# Mutating a minibinder against McrC

The target is the 5-methylcytosine restriction system specificity protein McrC from Streptosporangium amethystogenes, or possibly one domain of it.

Target sequence: MDDGTAVRVNGLLVEMWRVFEDFVTSALAEAFRPHGGRSELQDRRHHLDHGRRVLLKPDLVRYVLDSGGKEVPAAVVDSKYKISANSADLYQMLAYCTALGLDRGHLVYAEGSAEPYRHLVHGAAIGITQHAIDLTLPPARLPSTVERVAGSILRNDEGR

Starting binder: QRGRLVVPDVRKGDKFTREEAARLLLAFLSFKFRGAEVTVEPKDDHVEIESEPPDEFVRFFRRN

The two are predicted to dock like this:
């Protein structure tokens, strides 16, 4: 007997890179919330150039208030559903940091338990840190892994 | 009441196993839809998702 609870949805497509991006950025935003500030996901308000012709699309920008009460960028994060960084990822993050006036940026990959790795950019006082989310862990542990990354981001940014 | 969703098109990426994709999907759904009971079971040519309440996440996976 058909139990009537099974549903087949035609045209349903699941792209795991979108799932990864949404999971990481949503979990980071929740992890940042107790520490103040505001996370803007899929931030489309910034351009690379003064002429506003080259739109930037960082996955998450965290904003905090400066001494005058103005909201300013404090962290920029991009997630990549792959196991290793390539130079294009670093070039993109460098552009984000430069346009946002940040000396630190963060990339989050779907890789094993590798320790975070930091790139110090030649000729610019910008550090780019690679973080990893170990997808071999039980699903119940993945949110806490993202919380650990958020803690690392907050500590790194405080070092200014 | 529980529901079962059959997802015939899951694009896991070349470097990841079907099991890794299923684990990530379960983590995401459990995180995004708190209060729902969710399981994810990979099959040969589709993924089965069970949830209570049913259909909690269908809108997220529909193409726009």
């Amino acid at each position: 007997m058909d139990d009537g609870t099974a549903v087949r949805v035609n045209g349903l497509l699941v792209e795991m890179w979108r799932v990864f991006e949404d999971f990481v950025t949503s979990a980071l935003a929740e992890a940042f919330r107790p520490h103040g500030g505001r996370s803007e996901l899929q931030d489309r308000r910034h351009h690379l150039d003064h002429g506003r012709r080259v739109l930037l699309k960082p996955d998450l920008v965290r904003y905090v208030l400066d001494s005058g009460g103005k909201e300013v960028p404090a962290a920029v994060v991009d997630s990549k559903y792959k196991i290793s960084a390539n130079s294009a990822d670093l070039y993109q993050m460098l552009a984000y940091c430069t346009a946002l006036g940040l000396d630190r940026g963060h990339l989050v990959y779907a890789e094993g338990s590798a320790e975070p790795y930091r790139h110090l950019v030649h000729g610019a006082a910008i550090g780019i840190t690679q973080h990893a989310i170990d997808l071999t862990l039980p699903p119940a542990r993945l949110p806490s892994t993202v919380e650990r990354v958020a803690g690392s981001i907050l500590r790194n940014d405080e070092g200014r | 009441q529980r529901g079962r969703l059959v997802v015939p098109d899951v694009r896991k990426g070349d470097k990841f196993t079907r099991e890794e994709a299923a684990r990530l999907l379960l983590a995401f759904l459990s995180f995004k839809f708190r209060g729902a009971e969710v399981t994810v079971e990979p099959k040969d040519d589709h993924v089965e998702i069970e949830s209570e309440p049913p259909d909690e996440f269908v809108r997220f996976f529909r193409r726009n």

Every structure here is a computed model, and every binding outcome a prediction rather than a measurement.

Trial 1. The starting binder, our first template, receives V6→Q + P8→D + E20→S + F31→W. V6 hydrogen-bonds backbone to backbone with target V7, P8 rests on target R8, E20 grazes target L135 and T136, and F31 covers target F23, S26, A27, E30 and P143. Predicted binding is greatly reduced. W31 keeps the same partners, but the binder shifts and loses backbone bonds to target V7 and V14, so disturbed pairing is a likely cause.

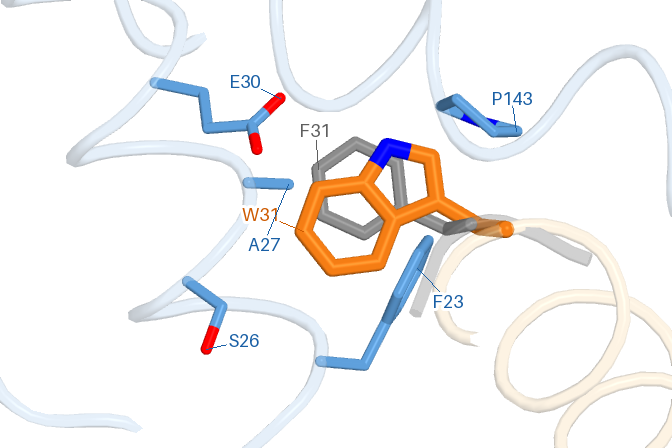
F31→W beside target F23, S26, A27, E30 and P143, with the old side chain gray, the new one orange and target residues blue. The close-ups each come from a single predicted structure, whose polar contacts are dashed; the description keeps to bonds found in a majority of the models.

Trial 2. In K12→L + K15→E + E52→D + N64→L, only K12 starts with a steady contact, a backbone hydrogen bond to target Y81. The variant is a better predicted binder and becomes the template. E15 meets target K82 and I83 and bonds to the I83 backbone, while L64 reaches target R18, V19 and D22. Removing a positive charge near K82 and adding a nonpolar side chain near V19 may both help, though neither is tested alone.

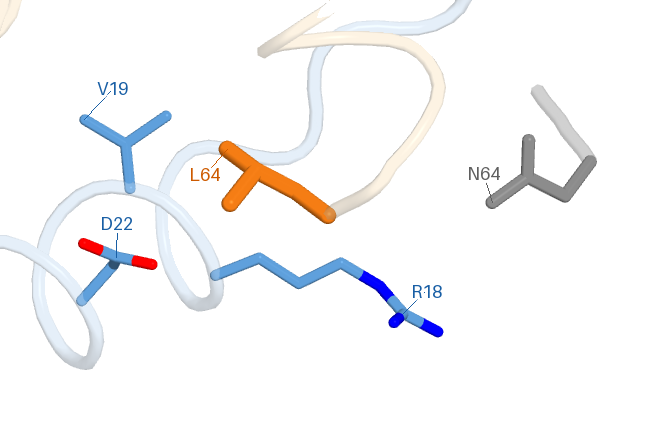
N64→L near target R18, V19 and D22, with the old binder laid onto the new pose.

Trial 3. F28→A + L64→M alters two residues that both touch target V19 and D22, with F28 also against target F23 and L64 against target R18. The pair is predicted to strengthen binding, giving a new template. A28 touches only F23, M64 keeps the leucine's neighbors, and binder F60 now reaches D22. Removing the ring may let the binder's C-terminal end settle against this target helix.

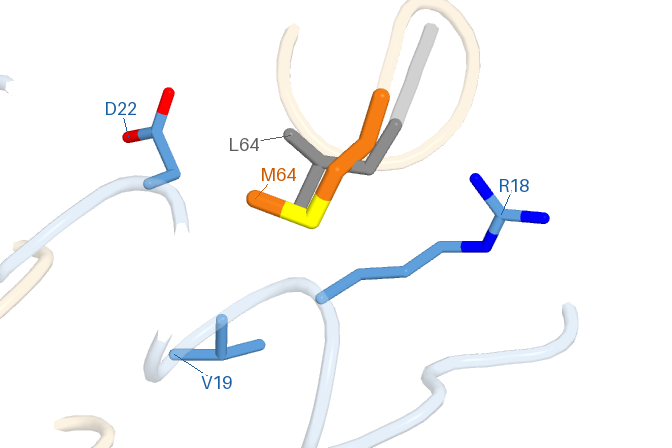
L64→M with target R18, V19 and D22.

Trial 4. Next comes R2→Y + V10→A + E50→S + V58→D. V10 leans on target M16, V58 brushes target V9 and L12, and the others have no steady partner. This is a poorer predicted binder. A10 no longer reaches M16, and D58 puts a charge near target L12, so both may erode nonpolar contact.

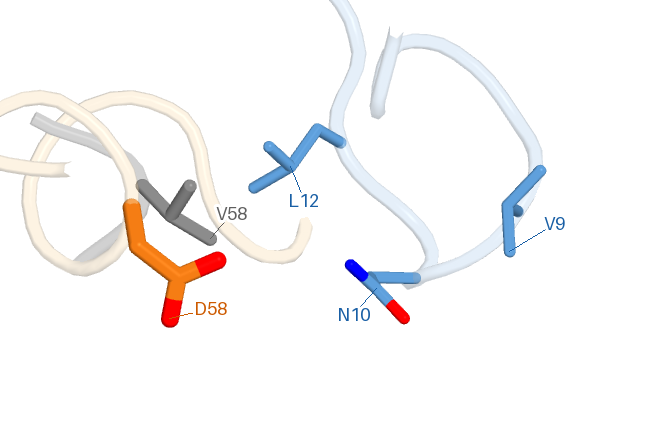
V58→D near target V9, N10 and L12.

Trial 5. F16→K + L25→F replaces a ring lying against target Y81, K82, I83 and A110, and a leucine touching target M16 and V19. The variant is predicted to bind far more weakly. K16 finds no steady partner, binder E15 loses its bond to target I83, and F25 trades M16 for target V14. The vacated site around Y81 is a plausible cause, though bulk at 25 could contribute.

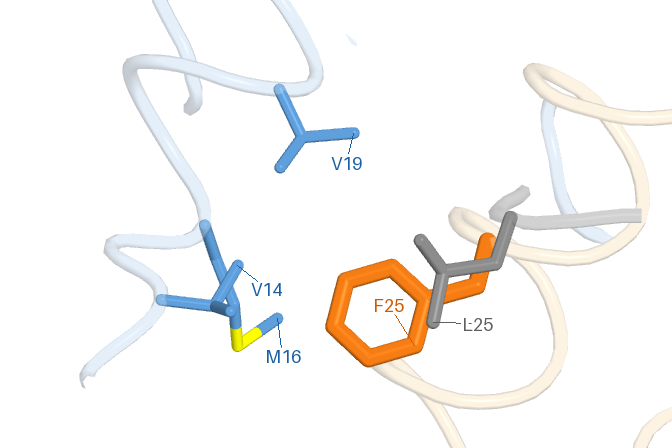
L25→F beside target V14, M16 and V19.

Trial 6. L24→W + A28→M enlarges two helix residues: L24 nestles among target M16, V19, F20 and Y81, and A28 faces target F23. The change is predicted to be very damaging. W24 sits instead by target A110, L135 and T136, M28 spreads over target V19, F20, F23 and L135, and binder V6 loses its backbone pairing. The extra bulk probably displaces the binder.

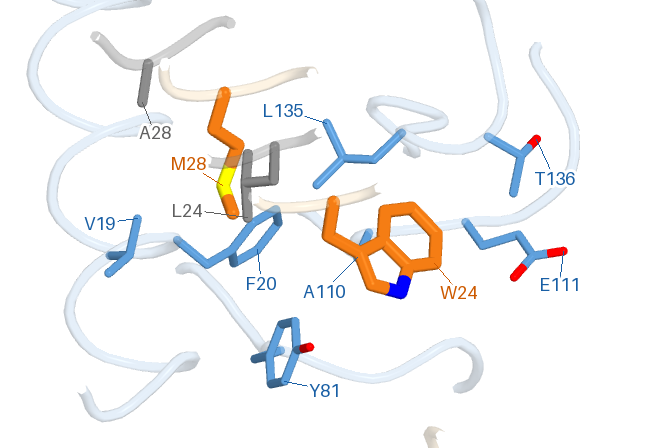
L24→W + A28→M among target V19, F20, Y81, A110, L135 and T136.

Trial 7. In D9→N + F31→M, D9 touches target L13 and pairs with the target V14 backbone, while F31 spans the patch around target F23. Predicted binding is essentially unchanged, and the template stays. N9 preserves the pairing and adds a bond to the target N10 backbone. M31 covers target F23, S26 and A27, so a ring seems dispensable here, at least alongside N9.

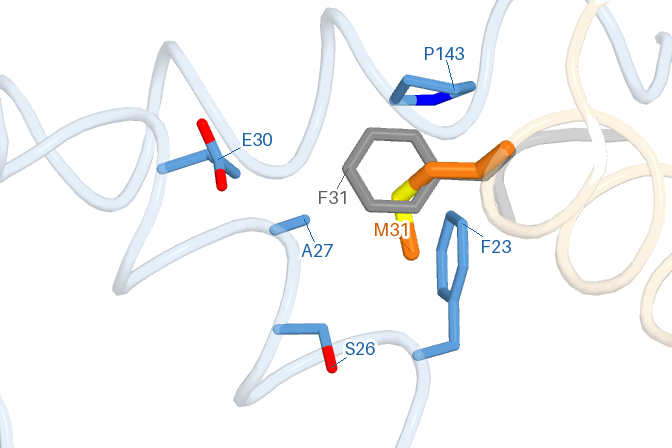
F31→M against target F23, S26, A27, E30 and P143.

Trial 8. F16→L + L24→F + F31→I + R34→I changes the residues beside target Y81, F20 and F23, respectively, plus the salt bridge from R34 to target E30. Predicted binding falls sharply. The model cannot place this binder reliably, so its contacts offer no explanation.

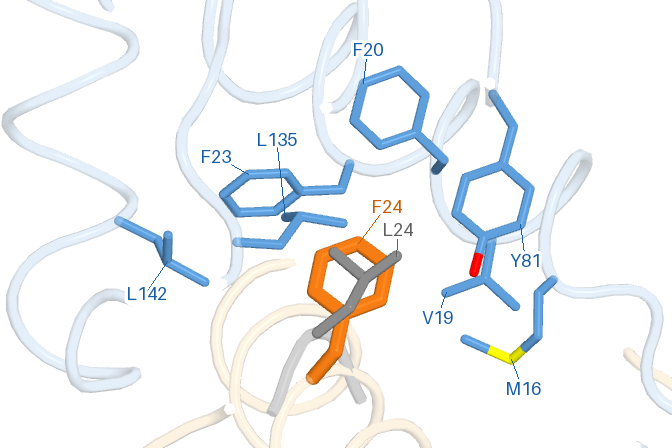
L24→F with target M16, V19, F20, F23, Y81, L135 and L142.

Trial 9. The mutations are V6→T + D9→E + R23→N + A28→P. V6 and D9 pair with the target backbone, R23 hydrogen-bonds to the backbone of target L135, T136 and L137, and A28 meets target F23. The set is predicted to be severely damaging, and again no dependable pose emerges. On general grounds, proline could disrupt the binder's helix, and asparagine lacks arginine's reach.

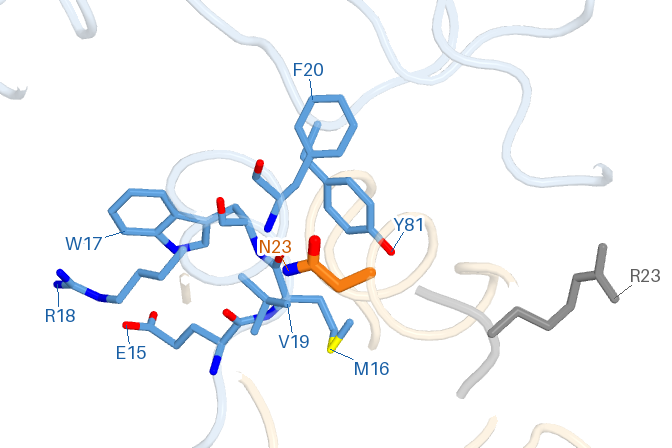
R23→N, with the variant laid onto the template's pose and target residues E15 to F20 and Y81 drawn.

Trial 10. E15→L + F31→Y swaps the glutamate that bonds to the target I83 backbone and adds a hydroxyl to the ring near target F23 and E30. The variant is predicted to bind more weakly. L15 still touches target K82 and I83 but lacks the hydrogen bond. Y31 loses contact with E30, as does binder R34, so lost polar interactions at either site may be responsible.

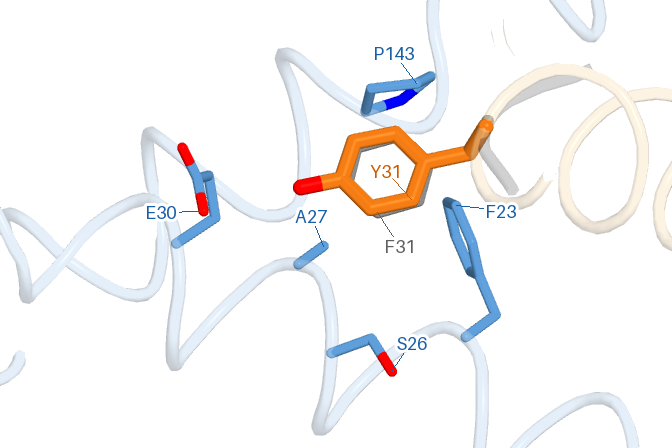
F31→Y beside target F23, S26, A27, E30 and P143.

Trial 11. In V6→W + A27→E, V6 pairs with the backbone of target V7 and V9, and A27 sits against target P139 and L142. Predicted binding is reduced. W6 maintains the pairing, while E27 also reaches target F23 and P143. A carboxylate in such nonpolar surroundings is the likelier liability.

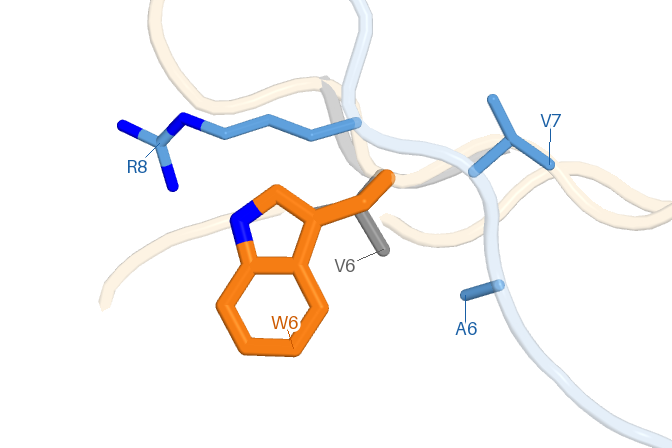
V6→W alongside target A6, V7 and R8.

Trial 12. Next is L5→R + A28→V + F31→I + R62→L. L5 touches target V9, A28 and F31 share target F23, and R62 skims target V9, N10 and L12. This is a much poorer predicted binder. The strand slips, with binder R5 and V7 replacing R4 and V6 as backbone partners of target V7. I31 also loses target S26, A27 and E30, and either disruption could matter.

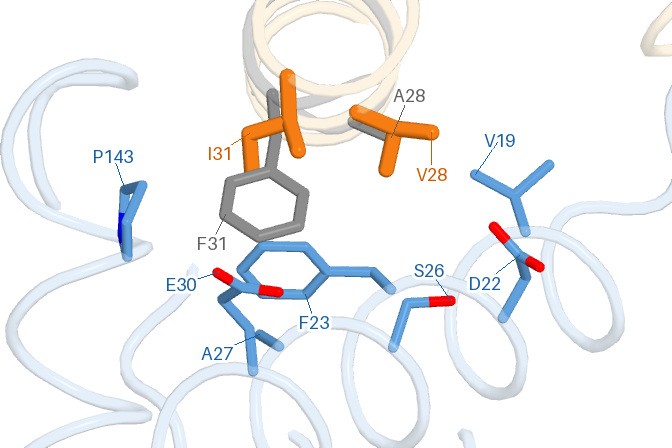
F31→I + A28→V near target V19, D22, F23, S26, A27, E30 and P143.

Trial 13. F16→L + R23→L replaces the ring beside target Y81 and the arginine bonded to the target's L135–L137 backbone. The pair is predicted to weaken binding greatly. L16 touches target Y81 and L135 but not K82, I83 or A110, and L23 retains only target P139. Leucine seems short for the first site, and its side chain cannot donate hydrogen bonds at the second.

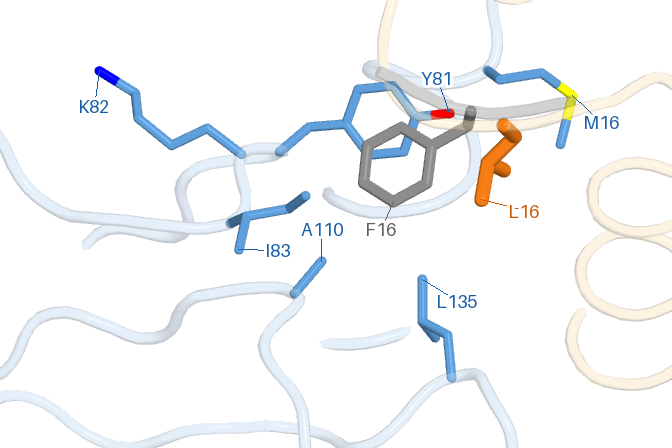
F16→L among target M16, Y81, K82, I83, A110 and L135.

Trial 14. In V7→Q + F31→I, binder V7 only grazes target V14, whereas F31 lies across the target helix from F23 to E30. Predicted binding drops steeply. Q7 hydrogen-bonds to target R8, but the strand pairing shifts, and I31 again holds only target F23 and P143. Branched isoleucine may miss the S26 and A27 surface that methionine covers, although Q7 could share the blame.

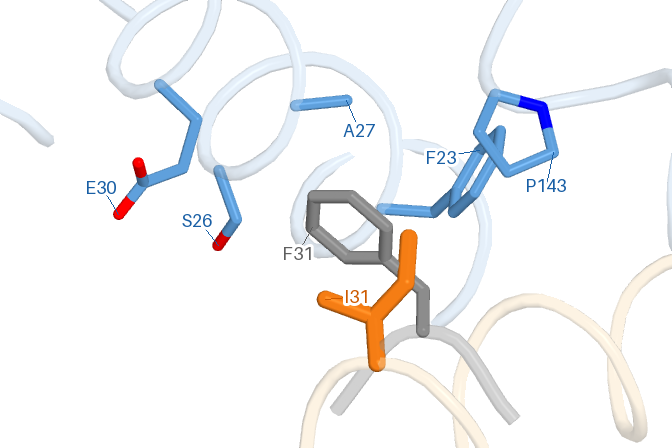
F31→I with target F23, S26, A27, E30 and P143.

Trial 15. The template takes L5→K + L25→M + R34→K + F61→I. L5 contacts target V9, L25 target M16 and V19, R34 target E30, and F61 target L12 and V14. The combination is predicted to be highly damaging. K34 and I61 keep their partners, but M25 loses V19 and the strand slips as in trial 12. That repeat suggests a nonpolar residue at 5 helps hold the alignment.

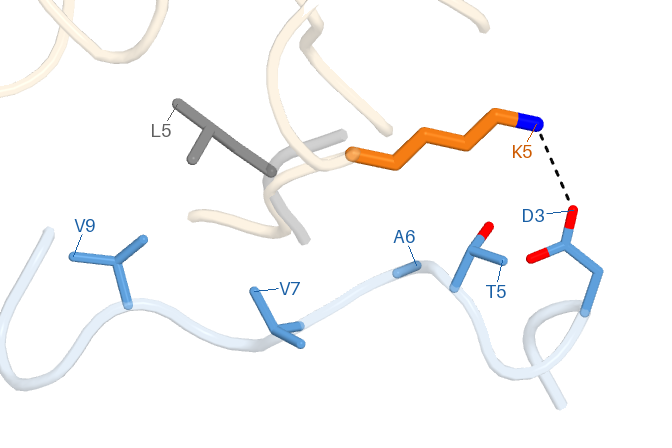
L5→K near target D3, T5, A6, V7 and V9.

Trial 16. In D9→F + R11→H + F16→I + V58→Y, D9 and R11 pair with the backbone of target V14, R11 also with target M16. F16 adjoins target Y81, and V58 brushes target V9 and L12. The variant is predicted to bind much more weakly. F9 and H11 lose those bonds and I16 keeps only Y81, so the binder's loop appears to come loose.

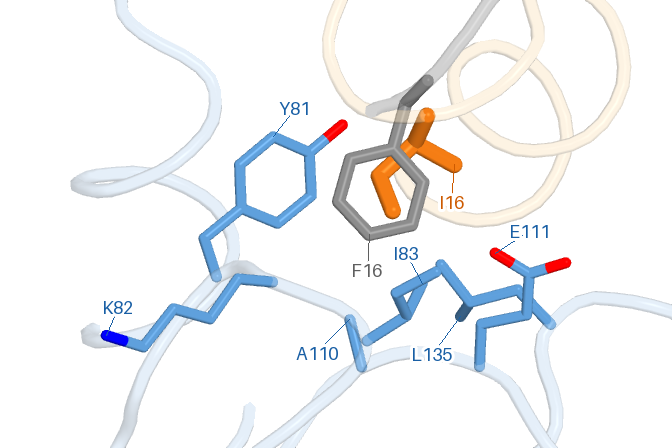
F16→I beside target Y81, K82, I83, A110 and L135.

Trial 17. F16→R + E50→V changes the ring between target Y81 and A110, plus a glutamate with no steady target contact. The pair is predicted to be tolerated, without displacing the template. R16 lies against Y81 and A110 and bonds to the A110 backbone, though binder E15 loses its bond to target I83. Arginine's flat, far-reaching tip may stand in for the ring in a way lysine's does not.

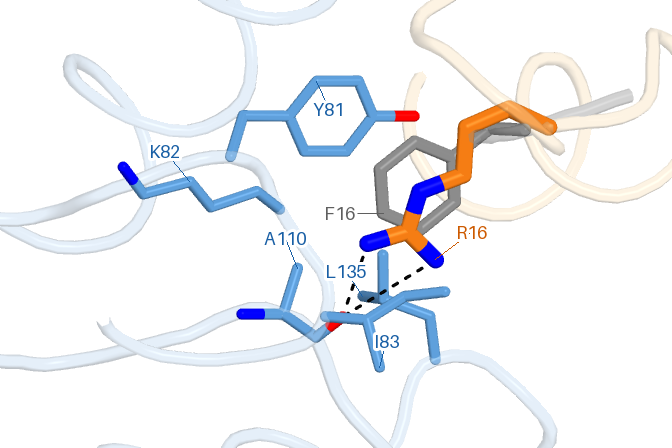
F16→R with target Y81, K82, I83, A110 and L135.

The best design is the template from trial 3, carrying K12→L + K15→E + F28→A + E52→D + N64→M. It is a far better predicted binder than the start, with a confidently modeled interface.

Final binder: QRGRLVVPDVRLGDEFTREEAARLLLAALSFKFRGAEVTVEPKDDHVEIESDPPDEFVRFFRRM

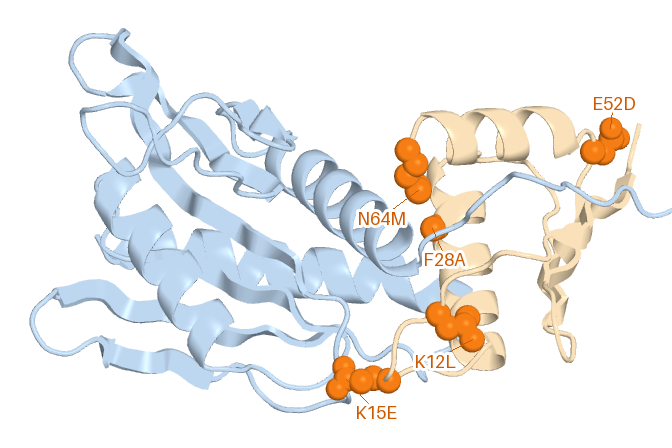
The final complex, with the target pale blue, the binder pale orange and side chains that differ from the start as orange spheres.

What does this target want? Because mutations came in groups, each positional preference is an inference. The predictions favor intact backbone pairing from binder R4, V6, D9 and R11 to target V7, V9, V14 and M16, supported by nonpolar side chains at binder 5, 7 and 10. Around target Y81 to I83, they favor glutamate at 15 and phenylalanine at 16, with arginine a possible substitute for the ring.

On the binder's main helix, they favor arginine at 23 for the target's L135–L137 backbone, leucines at 24 and 25 by target M16 and V19, and small alanines at 27 and 28. Position 31 suits phenylalanine, or perhaps methionine, across target F23, S26 and A27, with R34 reaching target E30 nearby. Methionine at 64 adds contact with target R18, V19 and D22.

The substitutions to avoid, judging by the predictions, are positive charge at binder 5, lysine or branched aliphatic residues at 16, shorter side chains at 23, extra bulk at 24 and 28, an acid at 27, and isoleucine at 31.